Interviewer: The target is the uncharacterized Arabidopsis thaliana protein At4g17700: MEEYEFLVRVREAGGFDIEHLMDTKPSSCVIGCREFDNNDDYNAHIVLFARMGIHKYNMIQGTNLQLSCVEKYNYRSPRVYSAFYITLIAKDPDACNSLVTFQTRVVEEGFNMTKLSCNIARPKPGPQENAALPRHSVDLEPVDVFYKGSLPEWPPEDAFNDNI

The starting antibody Fv, with VH and VL each numbered sequentially, is: VH: EVQLVESGGGVVQPGRSLRLSCSASGFRFSDWAMSWVRQAPGKGLEWVAYIKWEGSNKYYADSVKGRFTISRDNSKNTLFLQMDSLRPEDTGVYFCARERDYEWFDYWGQGTPVTVSS VL: DIQMTQSPSSLSASVGDRVTITCRASQGIYSSLTWYQQTPGKAPKLLIYGASLLETGVPSRFSGSGSGTDYTFTISSLQPEDIATYYCQQYYSMPYTFGQGTKLQIT

Predicted structure:
């Protein structure tokens, strides 16, 4: 299978649920699927990205979803950026602490998390909805300064500015 | 500052060959996939060819398959397009453009004109 | 191959007008769409990628929207420097294909 054909199938699936495609992945593709493991060396970064997506969603929708856990993430890391497709469980205090499966896409550009952006942040659509839903893109007006530092602390509100 | 500078265009007769070059600076060329895109006079844009950063994957538009060869020399930060068996319909301005990995073209060169006429 | 049909082919508007250009794909492209600006005699310049995401340094008067097969490019308040031809392009699959272009002029 050619690389671009595999990427077409990943894009059709939305990037979050691609495990069924991985046995056909060309070796030249830089795509991985990970079940989340608290012992993973990279897990602090994934938790930060998960919180970033939830925070952005809460700001736009006026909600108060809270991260309960990360379930899995998929990544695509061509040389000049990394994209993370994170599936997590959020808790909704305003709905009797009900649990919501939530999806967020976070892109890391540059060196040592110099620039992070979140361009998908949404409750997971139902199966029939997935094919028809537009990508949830939150174009915040230049919102505050981007995350700068300490993990696993919740970033300042200004840390979600995508323009640096 | 990102720069892409094309050269090697000219006026040639049908059936002849040309080799275009694109010199890159201001970024790490070996991290980027590259494409050639052409524009006939007064017409729209047409993608011509793609090459991955290590040179392993190459793709061509059907209109140029078997006649054009894309290549790169990462040690010299240079992209090439070898154009053989040129036809009048290959006439146009040829741009080199960079892309990350089967994505959009975020920077384009100024273009080099190619005219194929008898 | 994915055909990109752009509309209108040309249009004239006044400074300050809202301008809208549409692009239709022959199949769903999952928001894998860019908008380029090409001023006369120059190379194309990326404005919008992923159907709706502004490239760094692009003025906020430019915006994009759409999904599936139908995409829209908008200039909220036309400026004199926006005289150009605008192209949509799908990057969903190869071959990459462009719309025919929309020539924008100021009256």
């Amino acid at each position: 299978m050619e690389e671009y054909e595999f990427l077409v199938r990943v894009r059709e699936a939305g990037g979050f649920d691609i495990e069924h495609l991985m046995d056909t992945k060309p070796s030249s593709c830089v795509i991985g699927c990970r079940e989340f493991d608290n012992n993973d060396d990279y897990n602090a970064h994934i938790v930060l990205f998960a919180r970033m997506g939830i925070h952005k969603y809460n700001m736009i929708q006026g909600t108060n979803l809270q991260l309960s856990c990360v379930e899995k993430y998929n990544y695509r890391s061509p040389r000049v950026y990394s994209a993370f497709y994170i599936t997590l469980i959020a808790k909704d205090p305003d709905a009797c602490n009900s649990l919501v499966t939530f999806q967020t896409r976070v892109v890391e550009e540059g060196f040592n998390m110099t620039k992070l952006s979140c361009n998908i942040a949404r409750p997971k659509p139902g199966p029939q909805e997935n094919a028809a839903l537009p990508r949830h893109s939150v174009d915040l007006e230049p919102v505050d300064v981007f995350y700068k530092g300490s993990l696993p602390e919740w970033p300042p509100e200004d840390a979600f500015n995508d323009n640096i | 500052e990102v720069q892409l500078v094309e050269s090697g265009g000219g006026v040639v007769q049908p059936g002849r060959s040309l080799r275009l070059s694109c010199s890159a600076s201001g970024f790490r060329f070996s991290d980027w996939a590259m494409s050639w895109v052409r524009q006939a006079p007064g017409k729209g844009l047409e993608w011509v060819a793609y090459i991955k950063w290590e040179g392993s994957n190459k793709y061509y538009a059907d209109s140029v398959k078997g006649r054009f060869t894309i290549s790169r020399d990462n040690s010299k930060n240079t992209l090439f397009l070898q154009m053989d068996s040129l036809r009048p319909e290959d006439t146009g301005v040829y741009f080199c453009a960079r892309e990350r990995d089967y994505e959009w073209f975020d920077y384009w060169g100024q273009g080099t004109p190619v005219t194929v006429s008898s | 191959d994915i055909q990109m049909t752009q509309s209108p082919s040309s249009l004239s508007a006044s400074v300050g007008d809202r301008v809208t250009i549409t692009c239709r794909a022959s199949q769903g492209i999952y928001s894998s769409l860019t908008w380029y600006q090409q001023t006369p005699g120059k190379a194309p310049k990326l404005l919008i990628y992923g159907a709706s995401l502004l490239e760094t340094g692009v003025p906020s008067r430019f915006s994009g929207s759409g999904s599936g097969t139908d995409y829209t490019f908008t200039i909220s308040s036309l400026q004199p420097e926006d005289i150009a031809t605008y192209y949509c392009q799908q990057y969903y699959s190869m071959p990459y294909t462009f719309g025919q272009g929309t020539k924008l002029q100021i009256t």

Designer: All structures and outcomes here are computed predictions, plausible but unconfirmed by measurement.

Interviewer: I only have budget for variants that improve binding. Does VH Glu54Gln with VH Arg100Lys qualify?

Designer: It doesn't; predicted binding drops sharply. VH Glu54 has no stable contact, but VH Arg100 lies against target Val80 and Tyr81 and forms a salt bridge with Glu109. That makes losing arginine the likelier cause, though the variant cannot be placed reliably.

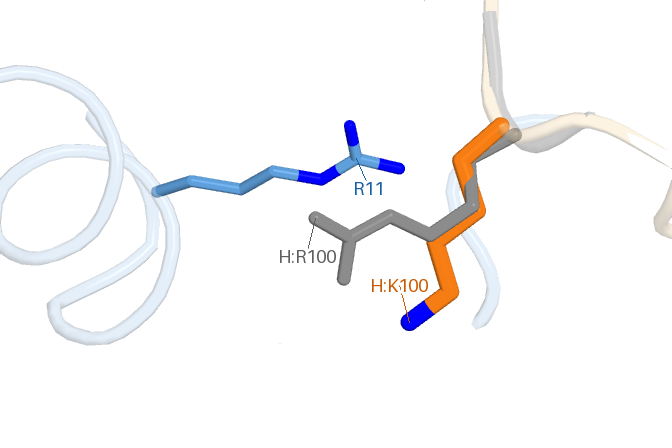
VH Arg100Lys with target Arg11, binders superimposed: old side chain gray, new orange, target blue. Throughout, dashed lines are the polar contacts of just the one model drawn; the text goes by what most predictions agree on, which may be fewer bonds.

Interviewer: Describe the effect on affinity of VH Arg100Lys with VH Glu103Met.

Designer: Predicted affinity falls steeply. VH Glu103 pairs with target Arg76 and hydrogen-bonds to Tyr81, and methionine lacks its charge. With an uncertain pose and two changes, I can't divide the blame.

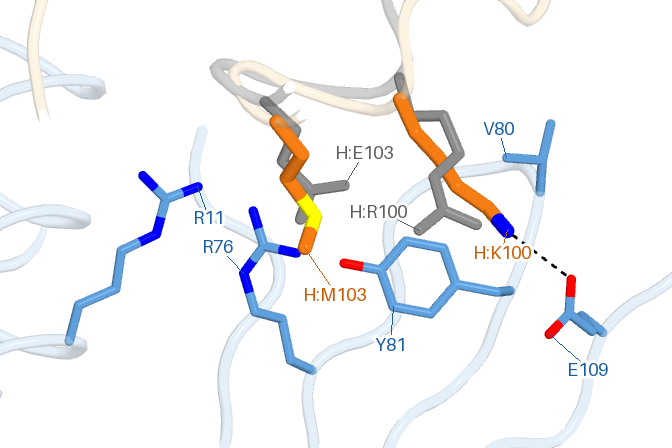
VH Arg100Lys and Glu103Met with target Arg76, Val80, Tyr81 and Glu109.

Interviewer: How does VH Glu103Lys alone look for binding?

Designer: Poor; modelled binding deteriorates badly, with no trustworthy pose. A positive charge near target Arg76 is probably repelled.

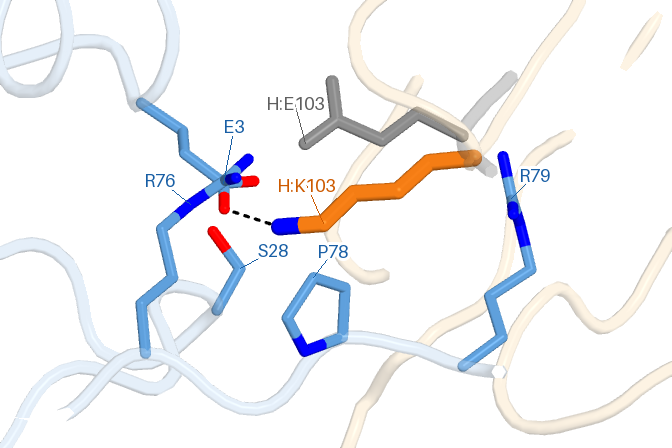
VH Glu103Lys with target Glu3, Arg76 and Arg79, binders superimposed.

Interviewer: Pick the word for binding with VL Ser93Asp: stronger or weaker?

Designer: Neither; it is predicted to be about equal. Serine grazes target Val8, while aspartate rests against Tyr4 and Val8. The added contact brings no clear benefit, so the baseline stays.

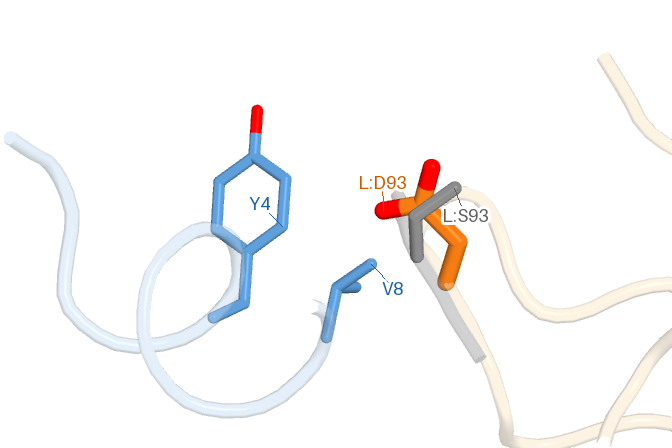
VL Ser93Asp with target Tyr4 and Val8.

Interviewer: Does VH Arg100Asn with VL Ser93His earn a place in my budget?

Designer: It doesn't; computed binding goes down. Asparagine keeps contact with target Val80 and Tyr81 but loses the Glu109 salt bridge. That may outweigh histidine's new hydrogen bond to target Tyr4, though neither change is isolated.

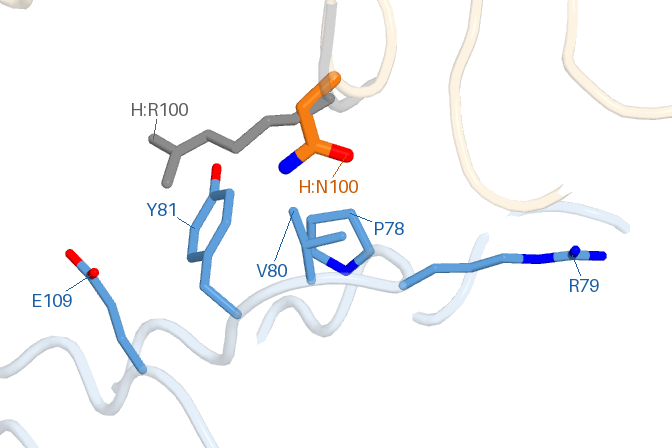
VH Arg100Asn with target Pro78, Val80, Tyr81 and Glu109.

Interviewer: What happens to affinity with VL Ser93Asn and VL Met94Leu?

Designer: Predicted affinity rises, and this becomes the baseline. Asparagine meets target Tyr4 and Val8, where serine only brushes Val8, and leucine takes over methionine's contact with Tyr4. Together they may fit this helix more snugly.

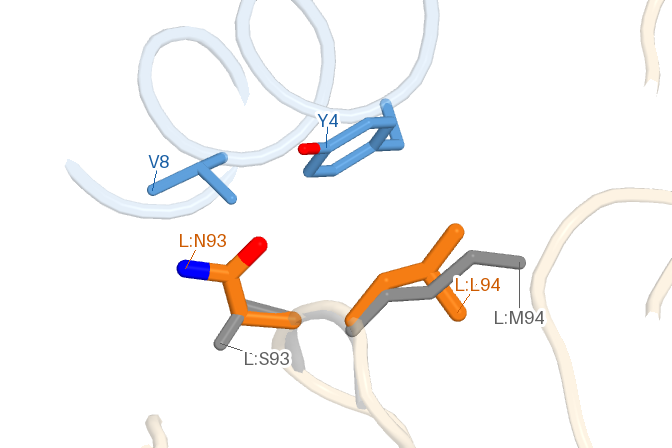
VL Ser93Asn and Met94Leu with target Tyr4 and Val8.

Interviewer: How does VH Glu103Asp look?

Designer: Unremarkable, with predicted binding essentially unchanged, so glutamate stays. The shorter acid loses the salt bridge to target Arg76 and the hydrogen bond to Tyr81. Given the lysine result, charge may matter more here than those particular bonds.

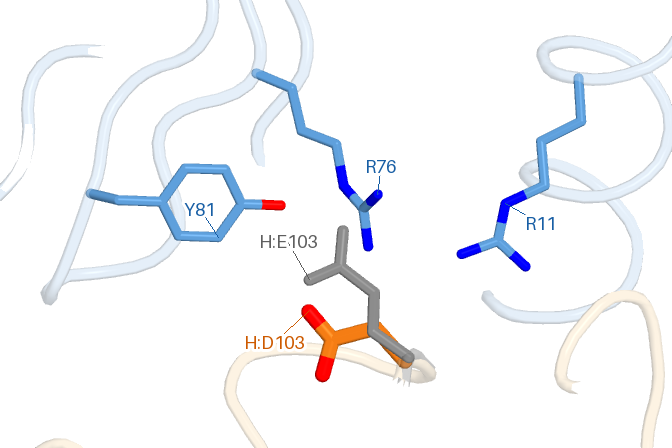
VH Glu103Asp with target Arg11, Arg76 and Tyr81.

Interviewer: VH Ser30Gln with VH Asn57Arg: stronger or weaker?

Designer: Much weaker, by prediction. In the baseline, the serine only skims target Arg79, and the asparagine target Glu3 and Ser28. Such light contacts don't explain the loss, and the variant has no dependable pose.

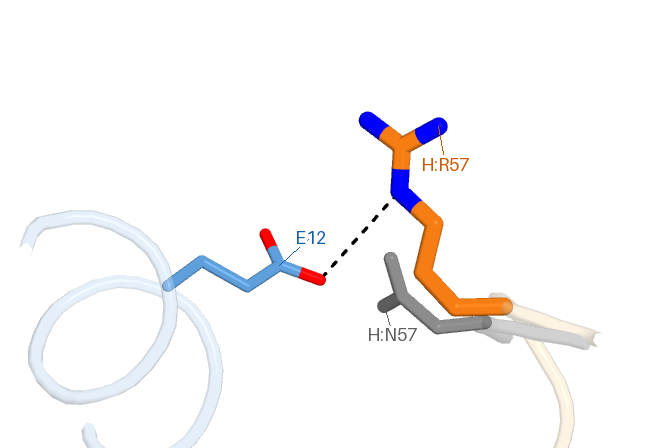
VH Asn57Arg with target Glu12, binders superimposed.

Interviewer: Does VH Tyr102Leu qualify for my budget?

Designer: It doesn't; modelled binding is flat. Leucine gives up the hydrogen bond to target Glu3 but still sits against Glu3, Tyr4 and Leu7, with its backbone bonded to Arg11. Tyrosine stays, although its hydroxyl seems dispensable.

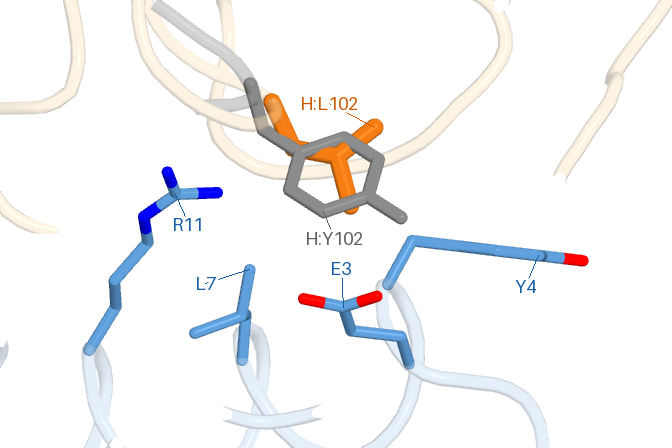
VH Tyr102Leu with target Glu3, Tyr4, Leu7 and Arg11.

Interviewer: Describe what VH Trp53Tyr with VL Gly50Asp does to affinity.

Designer: Predicted affinity rises slightly, and both enter the baseline. Tyrosine keeps tryptophan's contact with target Arg79 but not Pro78. Aspartate forms a salt bridge with target Arg135 where glycine has no lasting contact, a plausible but unisolated source of the gain.

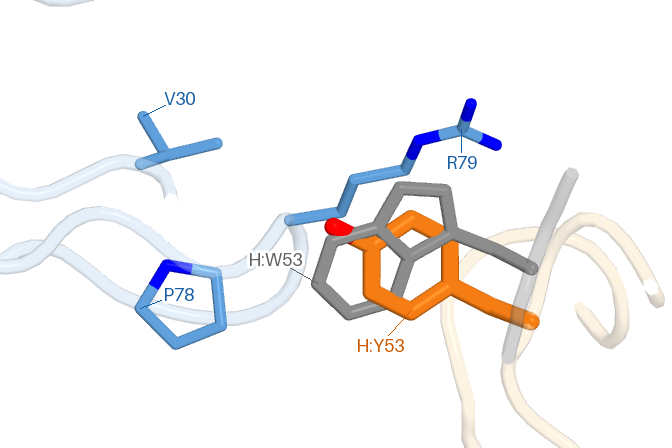
VH Trp53Tyr with target Val30, Pro78 and Arg79.

Interviewer: How do VH Lys52His and VL Tyr92Val look together?

Designer: Poor; expected binding deteriorates greatly. Histidine loses lysine's salt bridge to target Glu3. Valine keeps target Val8 and the backbone bond to Arg11, but loses tyrosine's packing against Arg11 and Glu12 and its hydrogen bond to Glu12. Either change could be responsible.

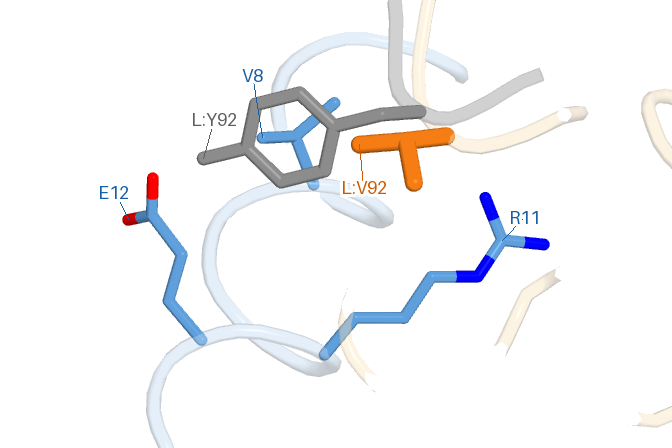
VL Tyr92Val with target Val8, Arg11 and Glu12.

Interviewer: Stronger or weaker with VL Ser32Tyr and VL Leu53Thr?

Designer: Stronger in the prediction, so both are carried forward. Tyrosine leans on target Arg11, which serine hardly reaches, while threonine gives up leucine's contact with target His136. An aromatic ring against arginine may help, but the contacts don't fully explain the gain: VH Glu103 loses its bridge to target Arg76, and VL Tyr92 its bond to target Glu12.

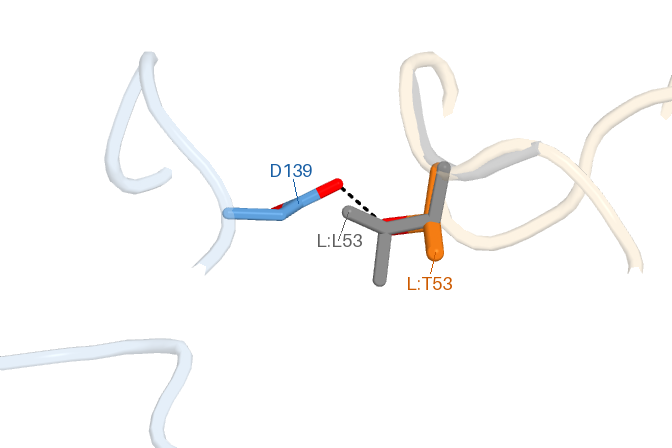
VL Leu53Thr with target Asp139, binders superimposed.

Interviewer: Is VH Asp101Tyr with VL Thr53Arg worth my budget?

Designer: It isn't; predicted binding is about level, and the baseline stands. Tyrosine replaces aspartate's like-charge encounter with target Glu3 with a hydrogen bond and packs more widely, but sacrifices the bonds to Arg76. Arginine, unlike threonine, reaches target His136 and Leu140. Gains and losses may cancel.

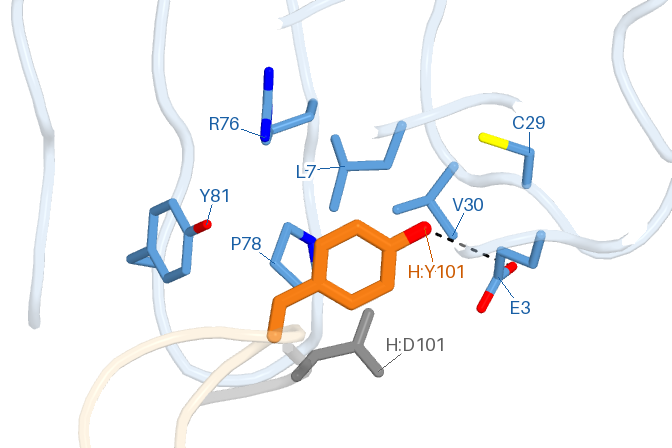
VH Asp101Tyr with target Glu3, Leu7, Val30, Arg76, Pro78 and Tyr81.

Interviewer: Describe how affinity responds to VH Asp31Trp with VL Thr53Tyr.

Designer: Predicted affinity holds steady, so neither is kept. Tryptophan retains target Arg79 and adds Val80 and Phe111, while tyrosine gains hydrogen bonds to target Asn119, His136 and Ser137. Why these extra contacts bring no gain is unclear.

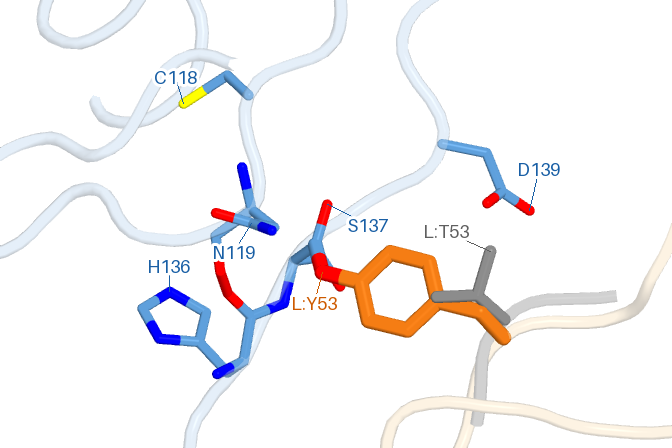
VL Thr53Tyr with target Asn119, His136 and Ser137.

Interviewer: Which design ranks highest overall?

Designer: The one carrying VH Trp53Tyr and VL Ser32Tyr, Gly50Asp, Leu53Thr, Ser93Asn and Met94Leu. It has a confidently modelled interface and is predicted to bind far better than the start: VH: EVQLVESGGGVVQPGRSLRLSCSASGFRFSDWAMSWVRQAPGKGLEWVAYIKYEGSNKYYADSVKGRFTISRDNSKNTLFLQMDSLRPEDTGVYFCARERDYEWFDYWGQGTPVTVSS VL: DIQMTQSPSSLSASVGDRVTITCRASQGIYSYLTWYQQTPGKAPKLLIYDASTLETGVPSRFSGSGSGTDYTFTISSLQPEDIATYYCQQYYNLPYTFGQGTKLQIT

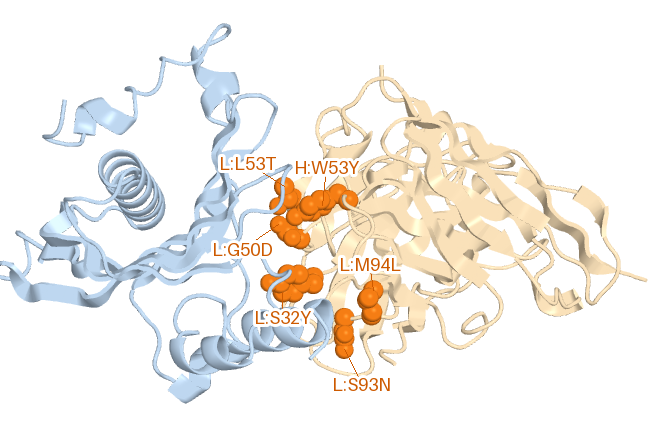
The final complex, target pale blue and binder pale orange, with changed side chains as orange spheres.

Interviewer: What does this target want from a binder?

Designer: In VH, the predictions favor arginine at 100 for target Glu109, Val80 and Tyr81, and an acid at 103. They also favor tyrosine or leucine at VH 102 against target Tyr4 and Leu7, lysine at VH 52 for target Glu3, and an aromatic ring at VH 53 beside target Arg79.

In VL, they favor tyrosines at 32 and 92 around target Arg11, aspartate at 50 opposite target Arg135, and asparagine at 93 with leucine at 94 along target Val8 and Tyr4. Most of these preferences come from paired changes, so individual credit is uncertain.

The clearest thing to avoid is lysine at VH 103. The predictions also disfavor the pairs that replace VH Arg100, shrink VL Tyr92 while replacing VH Lys52, or enlarge VH Ser30 and Asn57. Extra contact alone is no assurance of better predicted binding.